Side-chain changes in a nanobody modelled against an acyl carrier protein

The site on this Mycoplasmatota acyl carrier protein posed a problem of mixed chemistry. Exposed hydrophobic side chains lay among aspartates and a glutamate, so a binder had to cover nonpolar surface without stranding carboxylates. Nothing was tested at the bench: all structures and effects on binding were predicted by a model.

Target sequence: MKKLIYDKLRSFTNKSFKDDDDIYSIGIDSLDFVELITDVEEKYKIEITDEELLKVKTVKDVVDLIESKLQK

Starting nanobody: QVQLQESGGGLVQAGGSLRLSCAASGRTDSIWRIGWFRQAPGKEREFVATIFWLFGDTYYTDSVKGRFTISRDNAKNTVYLQMNSLKPDDTAVYYCAASVSFRGPFDSPGGYSYWGQGTQVTVSS

Predicted complex (target, then binder):
Amino acid sequence: MKKLIYDKLRSFTNKSFKDDDDIYSIGIDSLDFVELITDVEEKYKIEITDEELLKVKTVKDVVDLIESKLQK
Amino acid sequence: QVQLQESGGGLVQAGGSLRLSCAASGRTDSIWRIGWFRQAPGKEREFVATIFWLFGDTYYTDSVKGRFTISRDNAKNTVYLQMNSLKPDDTAVYYCAASVSFRGPFDSPGGYSYWGQGTQVTVSS
Repeated sequence: MKKLIYDKLRSFTNKSFKDDDDIYSIGIDSLDFVELITDVEEKYKIEITDEELLKVKTVKDVVDLIESKLQK
Repeated sequence: QVQLQESGGGLVQAGGSLRLSCAASGRTDSIWRIGWFRQAPGKEREFVATIFWLFGDTYYTDSVKGRFTISRDNAKNTVYLQMNSLKPDDTAVYYCAASVSFRGPFDSPGGYSYWGQGTQVTVSS
């Protein structure tokens, strides 16, 4: 999952980034972010709330949030 | 839970400039985007510009690109619309609007849940 999220993020930006980087500063825009979230929700049949997304600060936070919705 | 108040409207000659302000209060930490819409008499409310709160990216309707600039004061929970090279066709009541959801269209009134009361902009020839 982490690799898939990183690959999707790299499709939106040429900048290097890592887990502790601020997601709002890696060179993606709001439409890119919405696309990532909605694609993941559709593909894996999960729902991520606005409240959960407001807590996201880092690249790792995005990965952790998505993985938490997929855990079995 | 979000309150918005517009200011800065008025009467201006064609070619002139105005700056509108939209002051947000209440649960402002929940805002995903602030947009400006306008409504001329007998017409539907139409999209002008939006700014996304966290990423800071901006979007404009084609007829205002290069003339209007939306911006945010990061200390004041205030969004501005700088309107330059104004035309009579820009005459309308201007509304600011807020969305607390990342979902929904940013360029349609239906994508916004909180609205200001409007400020009149009149551009004379």

Residues are numbered sequentially along each chain, not by an antibody scheme. Target residues are labelled as such; all others belong to the nanobody. Each step was compared with the baseline, the best design up to that point.

1. With glycine in place of Ser30 (CDR1) and glutamate in place of Asp57 (CDR2), predicted affinity decreased sharply. No reliable pose emerged. Ser30 had only grazed the target, whereas Asp57 had hydrogen-bonded to the side chain and backbone of target Ser30, an arrangement that a longer acid may have strained.

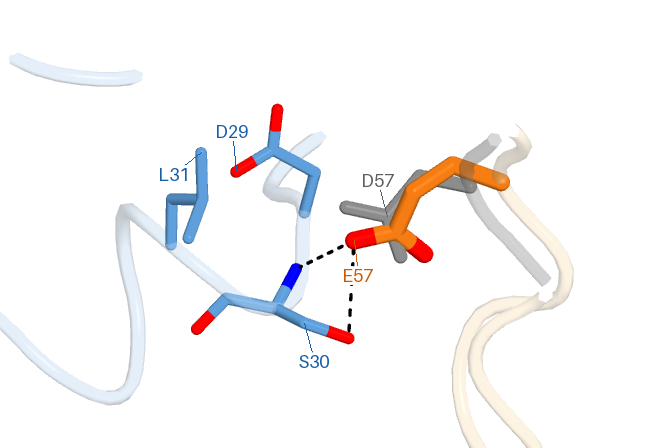
Glutamate in place of Asp57 beside target Asp29, Ser30 and Leu31, with old side chains gray, new ones orange and target residues blue. Each close-up shows one of several predicted models, with close polar atoms joined by dashes; the text follows the consensus of the predictions, so the two can differ.

2. Tyrosine in place of both Leu54 (CDR2) and Arg103 (CDR3) was expected to help, and this design became the baseline. Tyr54 still lay against target Tyr24 and also reached target Leu54. Tyr103 traded arginine's salt bridge to target Glu41 for a hydrogen bond, kept the bond to the target Ile48 backbone, and packed against target Ile37 and Glu41. A ring bearing a hydroxyl plausibly suited this half-polar patch.

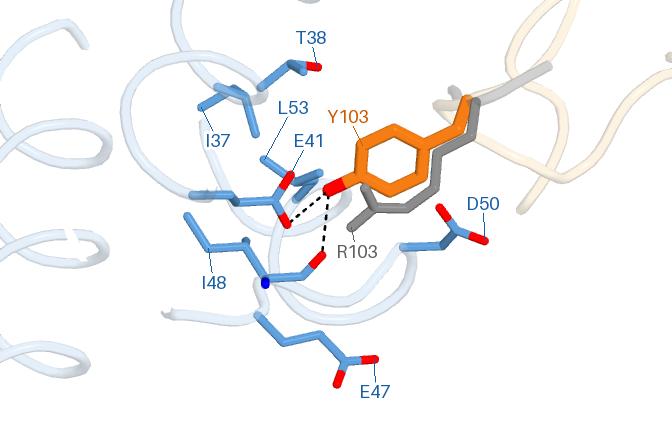
Tyrosine in place of Arg103, near target Ile37, Glu41 and Ile48.

3. A variant with isoleucine in place of Tyr54, valine of Tyr59, leucine of Phe102 and tryptophan of Tyr103 was predicted to bind far more weakly. It could not be placed with confidence. Three aromatic rings were lost, including those covering target Leu31 (Tyr59) and target Phe33, Val34, Ile37 and Leu53 (Phe102), as was the hydroxyl at 103.

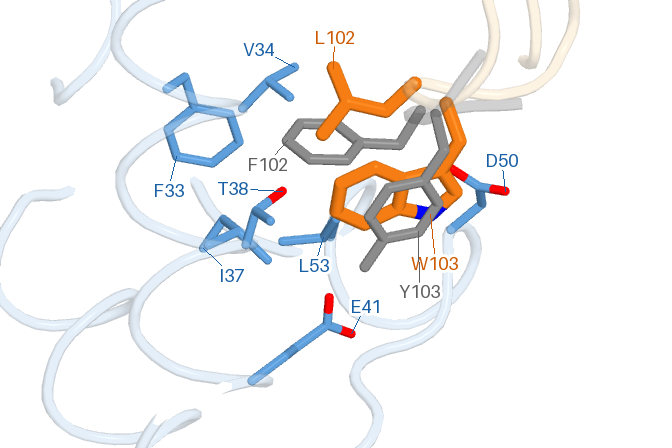
Tryptophan in place of Tyr103 and leucine of Phe102, near target Val34, Ile37 and Glu41.

4. Methionine in place of Arg33 (CDR1) and serine in place of Val100 (CDR3) decreased predicted affinity. Neither residue at 33 held a steady target contact, and both at 100 merely brushed target Asp50, so the contacts offered no explanation.

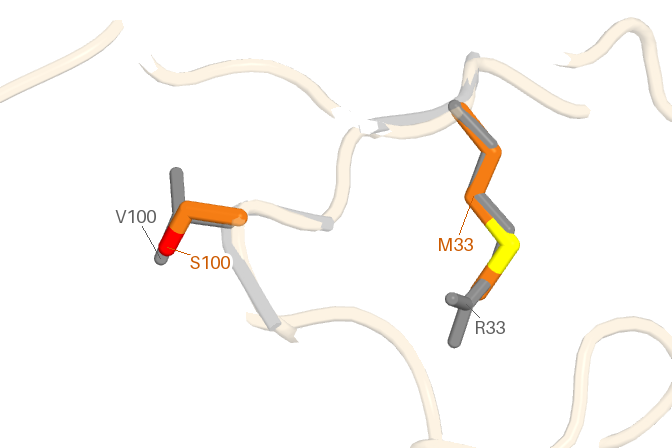
Serine in place of Val100 and methionine of Arg33, with no target residue near enough to draw.

5. With alanine in place of Phe52 (CDR2) and isoleucine in place of Phe102, predicted affinity increased, giving a new baseline. Ala52 largely withdrew from target Ser30, to which Arg33 now hydrogen-bonded. Ile102 kept the nonpolar contacts with target Val34, Ile37 and Leu53 and the backbone bond to target Asp50, while Trp32 took over packing on target Phe33. The smaller side chains may have let their neighbours settle closer, although Tyr54 lost target Leu54.

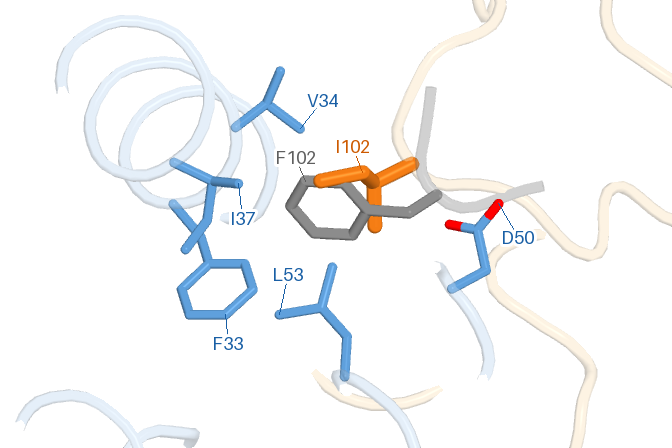
Isoleucine in place of Phe102, among target Phe33, Val34, Ile37 and Leu53.

6. Methionine in place of Tyr54, asparagine of both Phe55 and Val100, and histidine of Ser101 were together expected to hurt greatly. The pose became uncertain. Phe55 had spanned target Tyr24, Ile28, Asp29, Ser30 and Phe33, a largely nonpolar surface that a small amide would probably cover poorly.

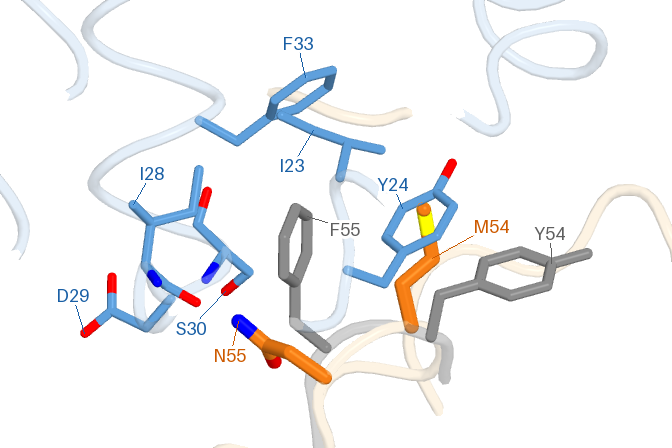
Asparagine in place of Phe55 and methionine of Tyr54, overlaid on the earlier pose near target Tyr24, Ile28 and Phe33.

7. Glutamine in place of Ala52 and leucine in place of Phe55 caused a large decrease in predicted affinity. No dependable complex was modelled. Leucine preserved hydrophobicity but not the broad, flat ring, and glutamine may have crowded the space beside target Ser30.

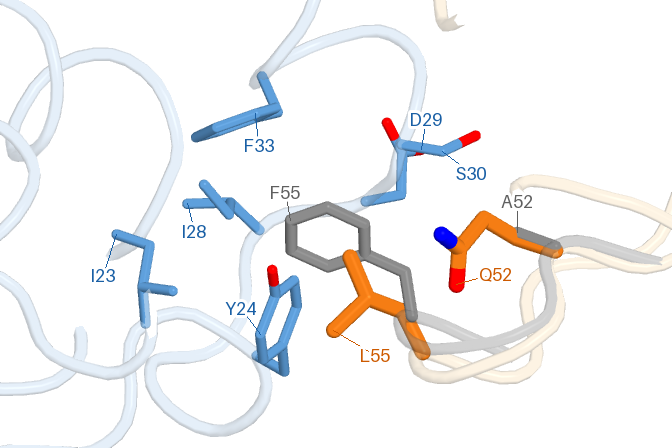
Leucine in place of Phe55 and glutamine of Ala52, overlaid on the earlier pose near target Tyr24, Ser30 and Phe33.

8. The design with methionine in place of Arg33, serine of Val100, alanine of Gly104 and tyrosine of Phe106 was predicted to bind more tightly and became the baseline. Met33 gave up the hydrogen bond to target Ser30, Tyr106 loosened from target Leu31, Ser100 stayed peripheral and Ala104 made no steady contact. Ile102 shifted from target Val34 and Ile37 toward target Asp50, to which Ser101 no longer bonded, and Tyr103 gained target Leu53. These exchanges did not clearly explain the gain. The first two mutations had been unfavourable in step 4, so their surroundings evidently mattered.

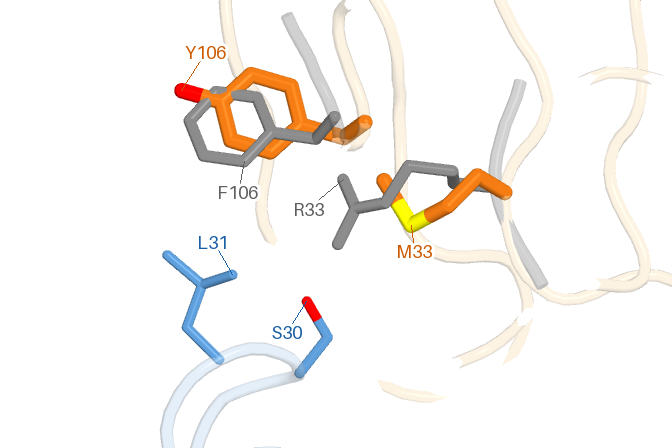
Methionine in place of Arg33 and tyrosine of Phe106, near target Ser30 and Leu31.

9. Predicted affinity decreased steeply with aspartate in place of Ile31 (CDR1) and tyrosine in place of Ile102. The binding geometry was unresolved. Ile31 had lightly touched target Leu54, and adding negative charge near an already acidic surface may have been costly; tyrosine's share was not separable.

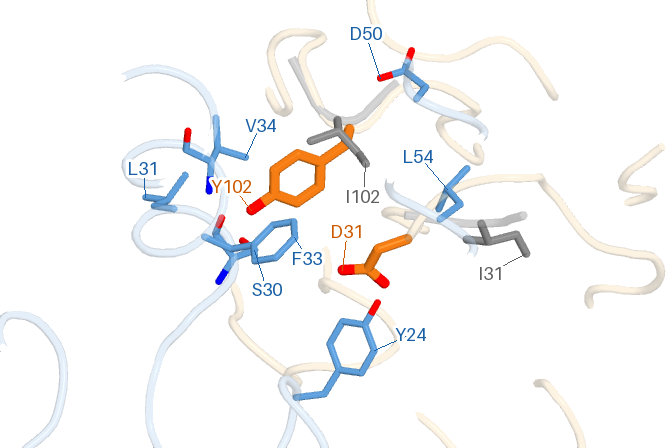
Tyrosine in place of Ile102 and aspartate of Ile31, overlaid on the earlier pose near target Phe33, Asp50 and Leu54.

10. Tryptophan in place of both Tyr54 and Phe55, aspartate of Ser100 and asparagine of Tyr106 were expected to hurt severely. Yet both tryptophans kept their predecessors' contacts, Trp55 added target Ile23, and Asn106 still skimmed target Leu31. Asp100 lay near target Asp50, suggesting charge repulsion, though the bulkier rings could also have been responsible.

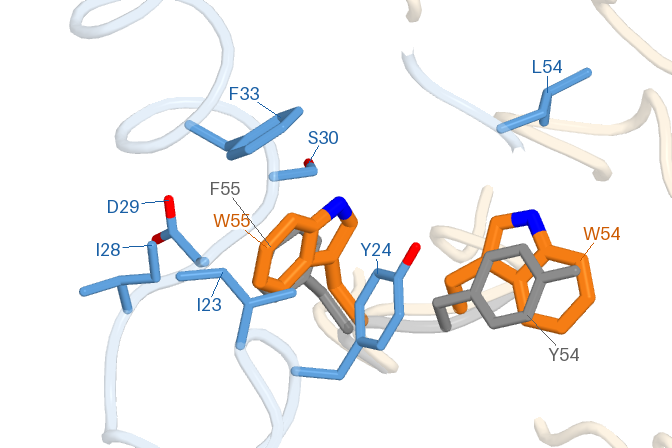
Tryptophan in place of Phe55 and Tyr54, near target Ile23, Tyr24 and Phe33.

11. With glycine in place of Ser30 and valine in place of Phe55, the nanobody was predicted to bind much more weakly. It found no convincing pose. Valine was probably too short to span target Tyr24 and Phe33, but glycine, shared with step 1, might also have loosened CDR1.

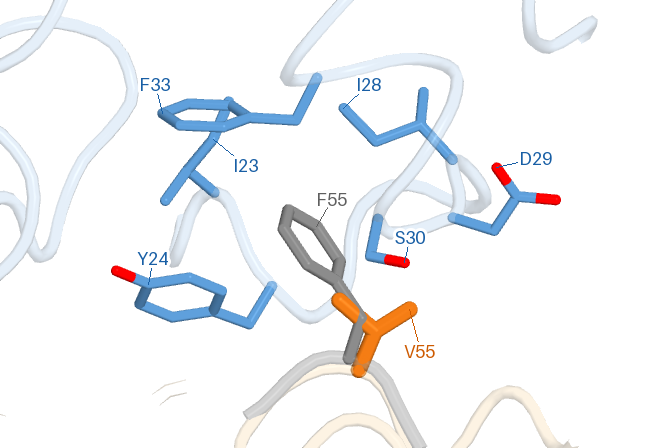
Valine in place of Phe55, overlaid on the earlier pose near target Tyr24, Ile28 and Phe33.

12. Leucine in place of Ile102 and arginine in place of Tyr103 greatly decreased predicted affinity. Arg103 formed salt bridges with target Glu41 and Asp50 but lost tyrosine's packing on target Ile37, Thr38 and Leu53. Leu102 moved toward target Phe33 and Val34, losing the backbone bond to target Asp50. Charge pairing apparently could not repay these losses.

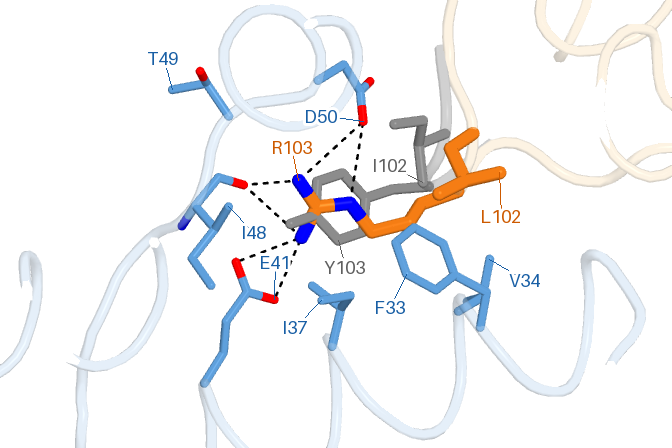
Arginine in place of Tyr103 and leucine of Ile102, near target Val34, Glu41 and Asp50.

13. Leucine in place of Tyr103 and phenylalanine in place of Tyr106 were expected to hurt. Phe106 restored packing on target Leu31, but Leu103 touched only target Val34. Its purely nonpolar side chain could not hydrogen-bond to target Glu41 or Ile48, the likelier source of the loss.

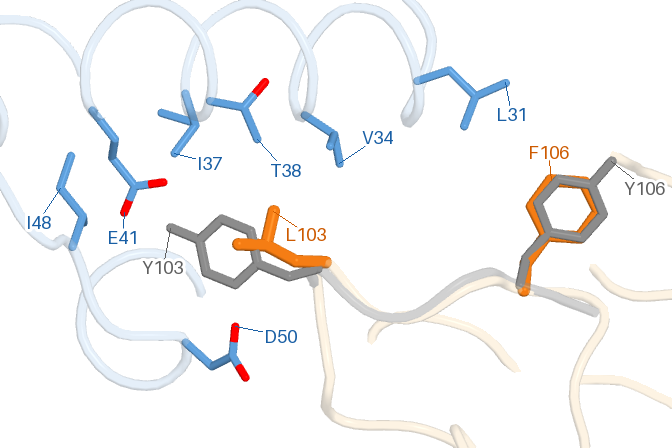
Leucine in place of Tyr103 and phenylalanine of Tyr106, near target Leu31, Val34 and Glu41.

14. Valine in place of Ala52, glutamate of Asp57, proline of Ser100 and serine of Tyr103 produced far weaker predicted binding. Val52 and Pro100 stayed marginal, and Glu57 retained aspartate's contacts, casting doubt on the strain proposed in step 1. Ser103 lost all steady contact and Ile102 lost its hold on target Asp50, pointing mainly to CDR3.

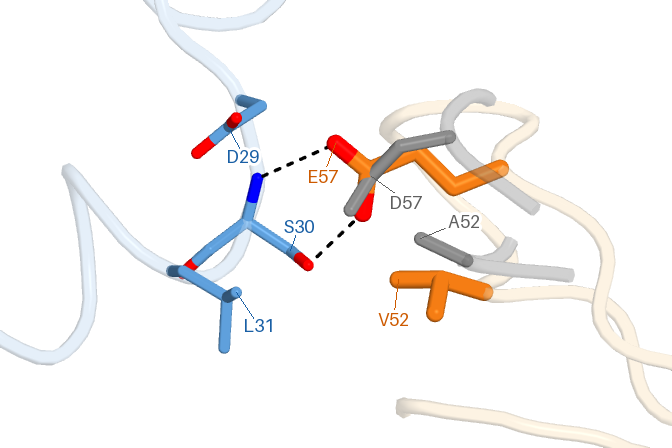
Glutamate in place of Asp57 and valine of Ala52, near target Asp29, Ser30 and Leu31.

15. With valine in place of Ser100 and tyrosine in place of Ile102, predicted affinity decreased. Val100 remained peripheral. Tyr102 added packing on target Val34 and Ile37 and a hydrogen bond to the target Ile48 backbone, but Tyr103 lost target Ile37 and Leu53. The adjacent rings may have competed for one surface.

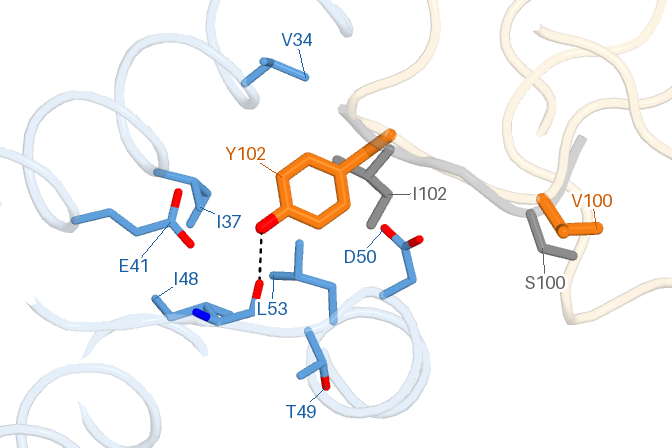
Tyrosine in place of Ile102 and valine of Ser100, near target Ile37, Ile48 and Leu53.

16. Aspartate in place of Tyr54, serine of Asp57, isoleucine of Ser101 and phenylalanine of Tyr103 were expected to hurt badly. No trustworthy pose remained. The mutations removed a ring from target Tyr24, the carboxylate that bonded target Ser30, and the hydroxyl at 103; any could have contributed.

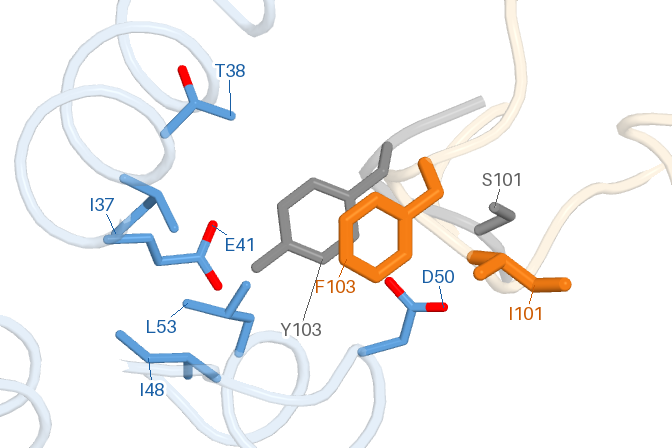
Phenylalanine in place of Tyr103 and isoleucine of Ser101, overlaid on the earlier pose near target Glu41, Ile48 and Asp50.

The best design was that of step 8, which also carried the mutations of steps 2 and 5. It had a confidently modelled interface and was predicted to bind far more tightly than the starting nanobody.

Final nanobody: QVQLQESGGGLVQAGGSLRLSCAASGRTDSIWMIGWFRQAPGKEREFVATIAWYFGDTYYTDSVKGRFTISRDNAKNTVYLQMNSLKPDDTAVYYCAASSSIYAPYDSPGGYSYWGQGTQVTVSS

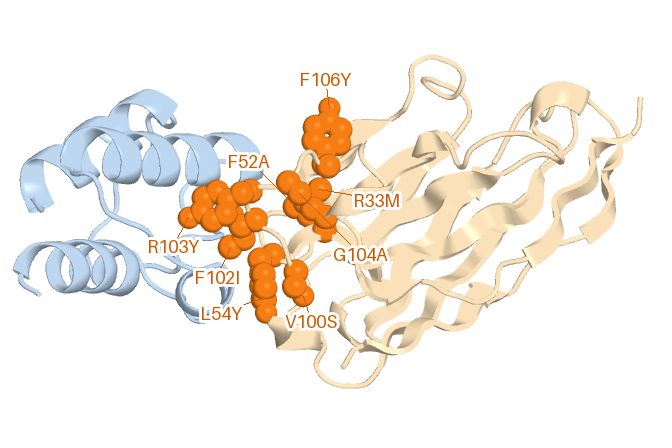
The final complex, with the target pale blue, the nanobody pale orange and side chains that differ from the start as orange spheres.

No mutation was tested alone, so individual preferences remained inferences. In CDR2, the predictions favoured tyrosine at 54 against target Tyr24, phenylalanine at 55 across target Tyr24, Ile28 and Phe33, and aspartate at 57 bonding target Ser30 despite the nearby target Asp29. Trp32 covered target Phe33 and Leu54, and Tyr59 covered target Leu31. In CDR3, they favoured a compact isoleucine at 102 on target Leu53, its backbone bonded to target Asp50, and tyrosine at 103, combining packing on target Ile37 with hydrogen bonds to target Glu41 and Ile48. They disfavoured designs that replaced Phe55 or Tyr103, enlarged Ala52, or added acids at 31, 54 or 100.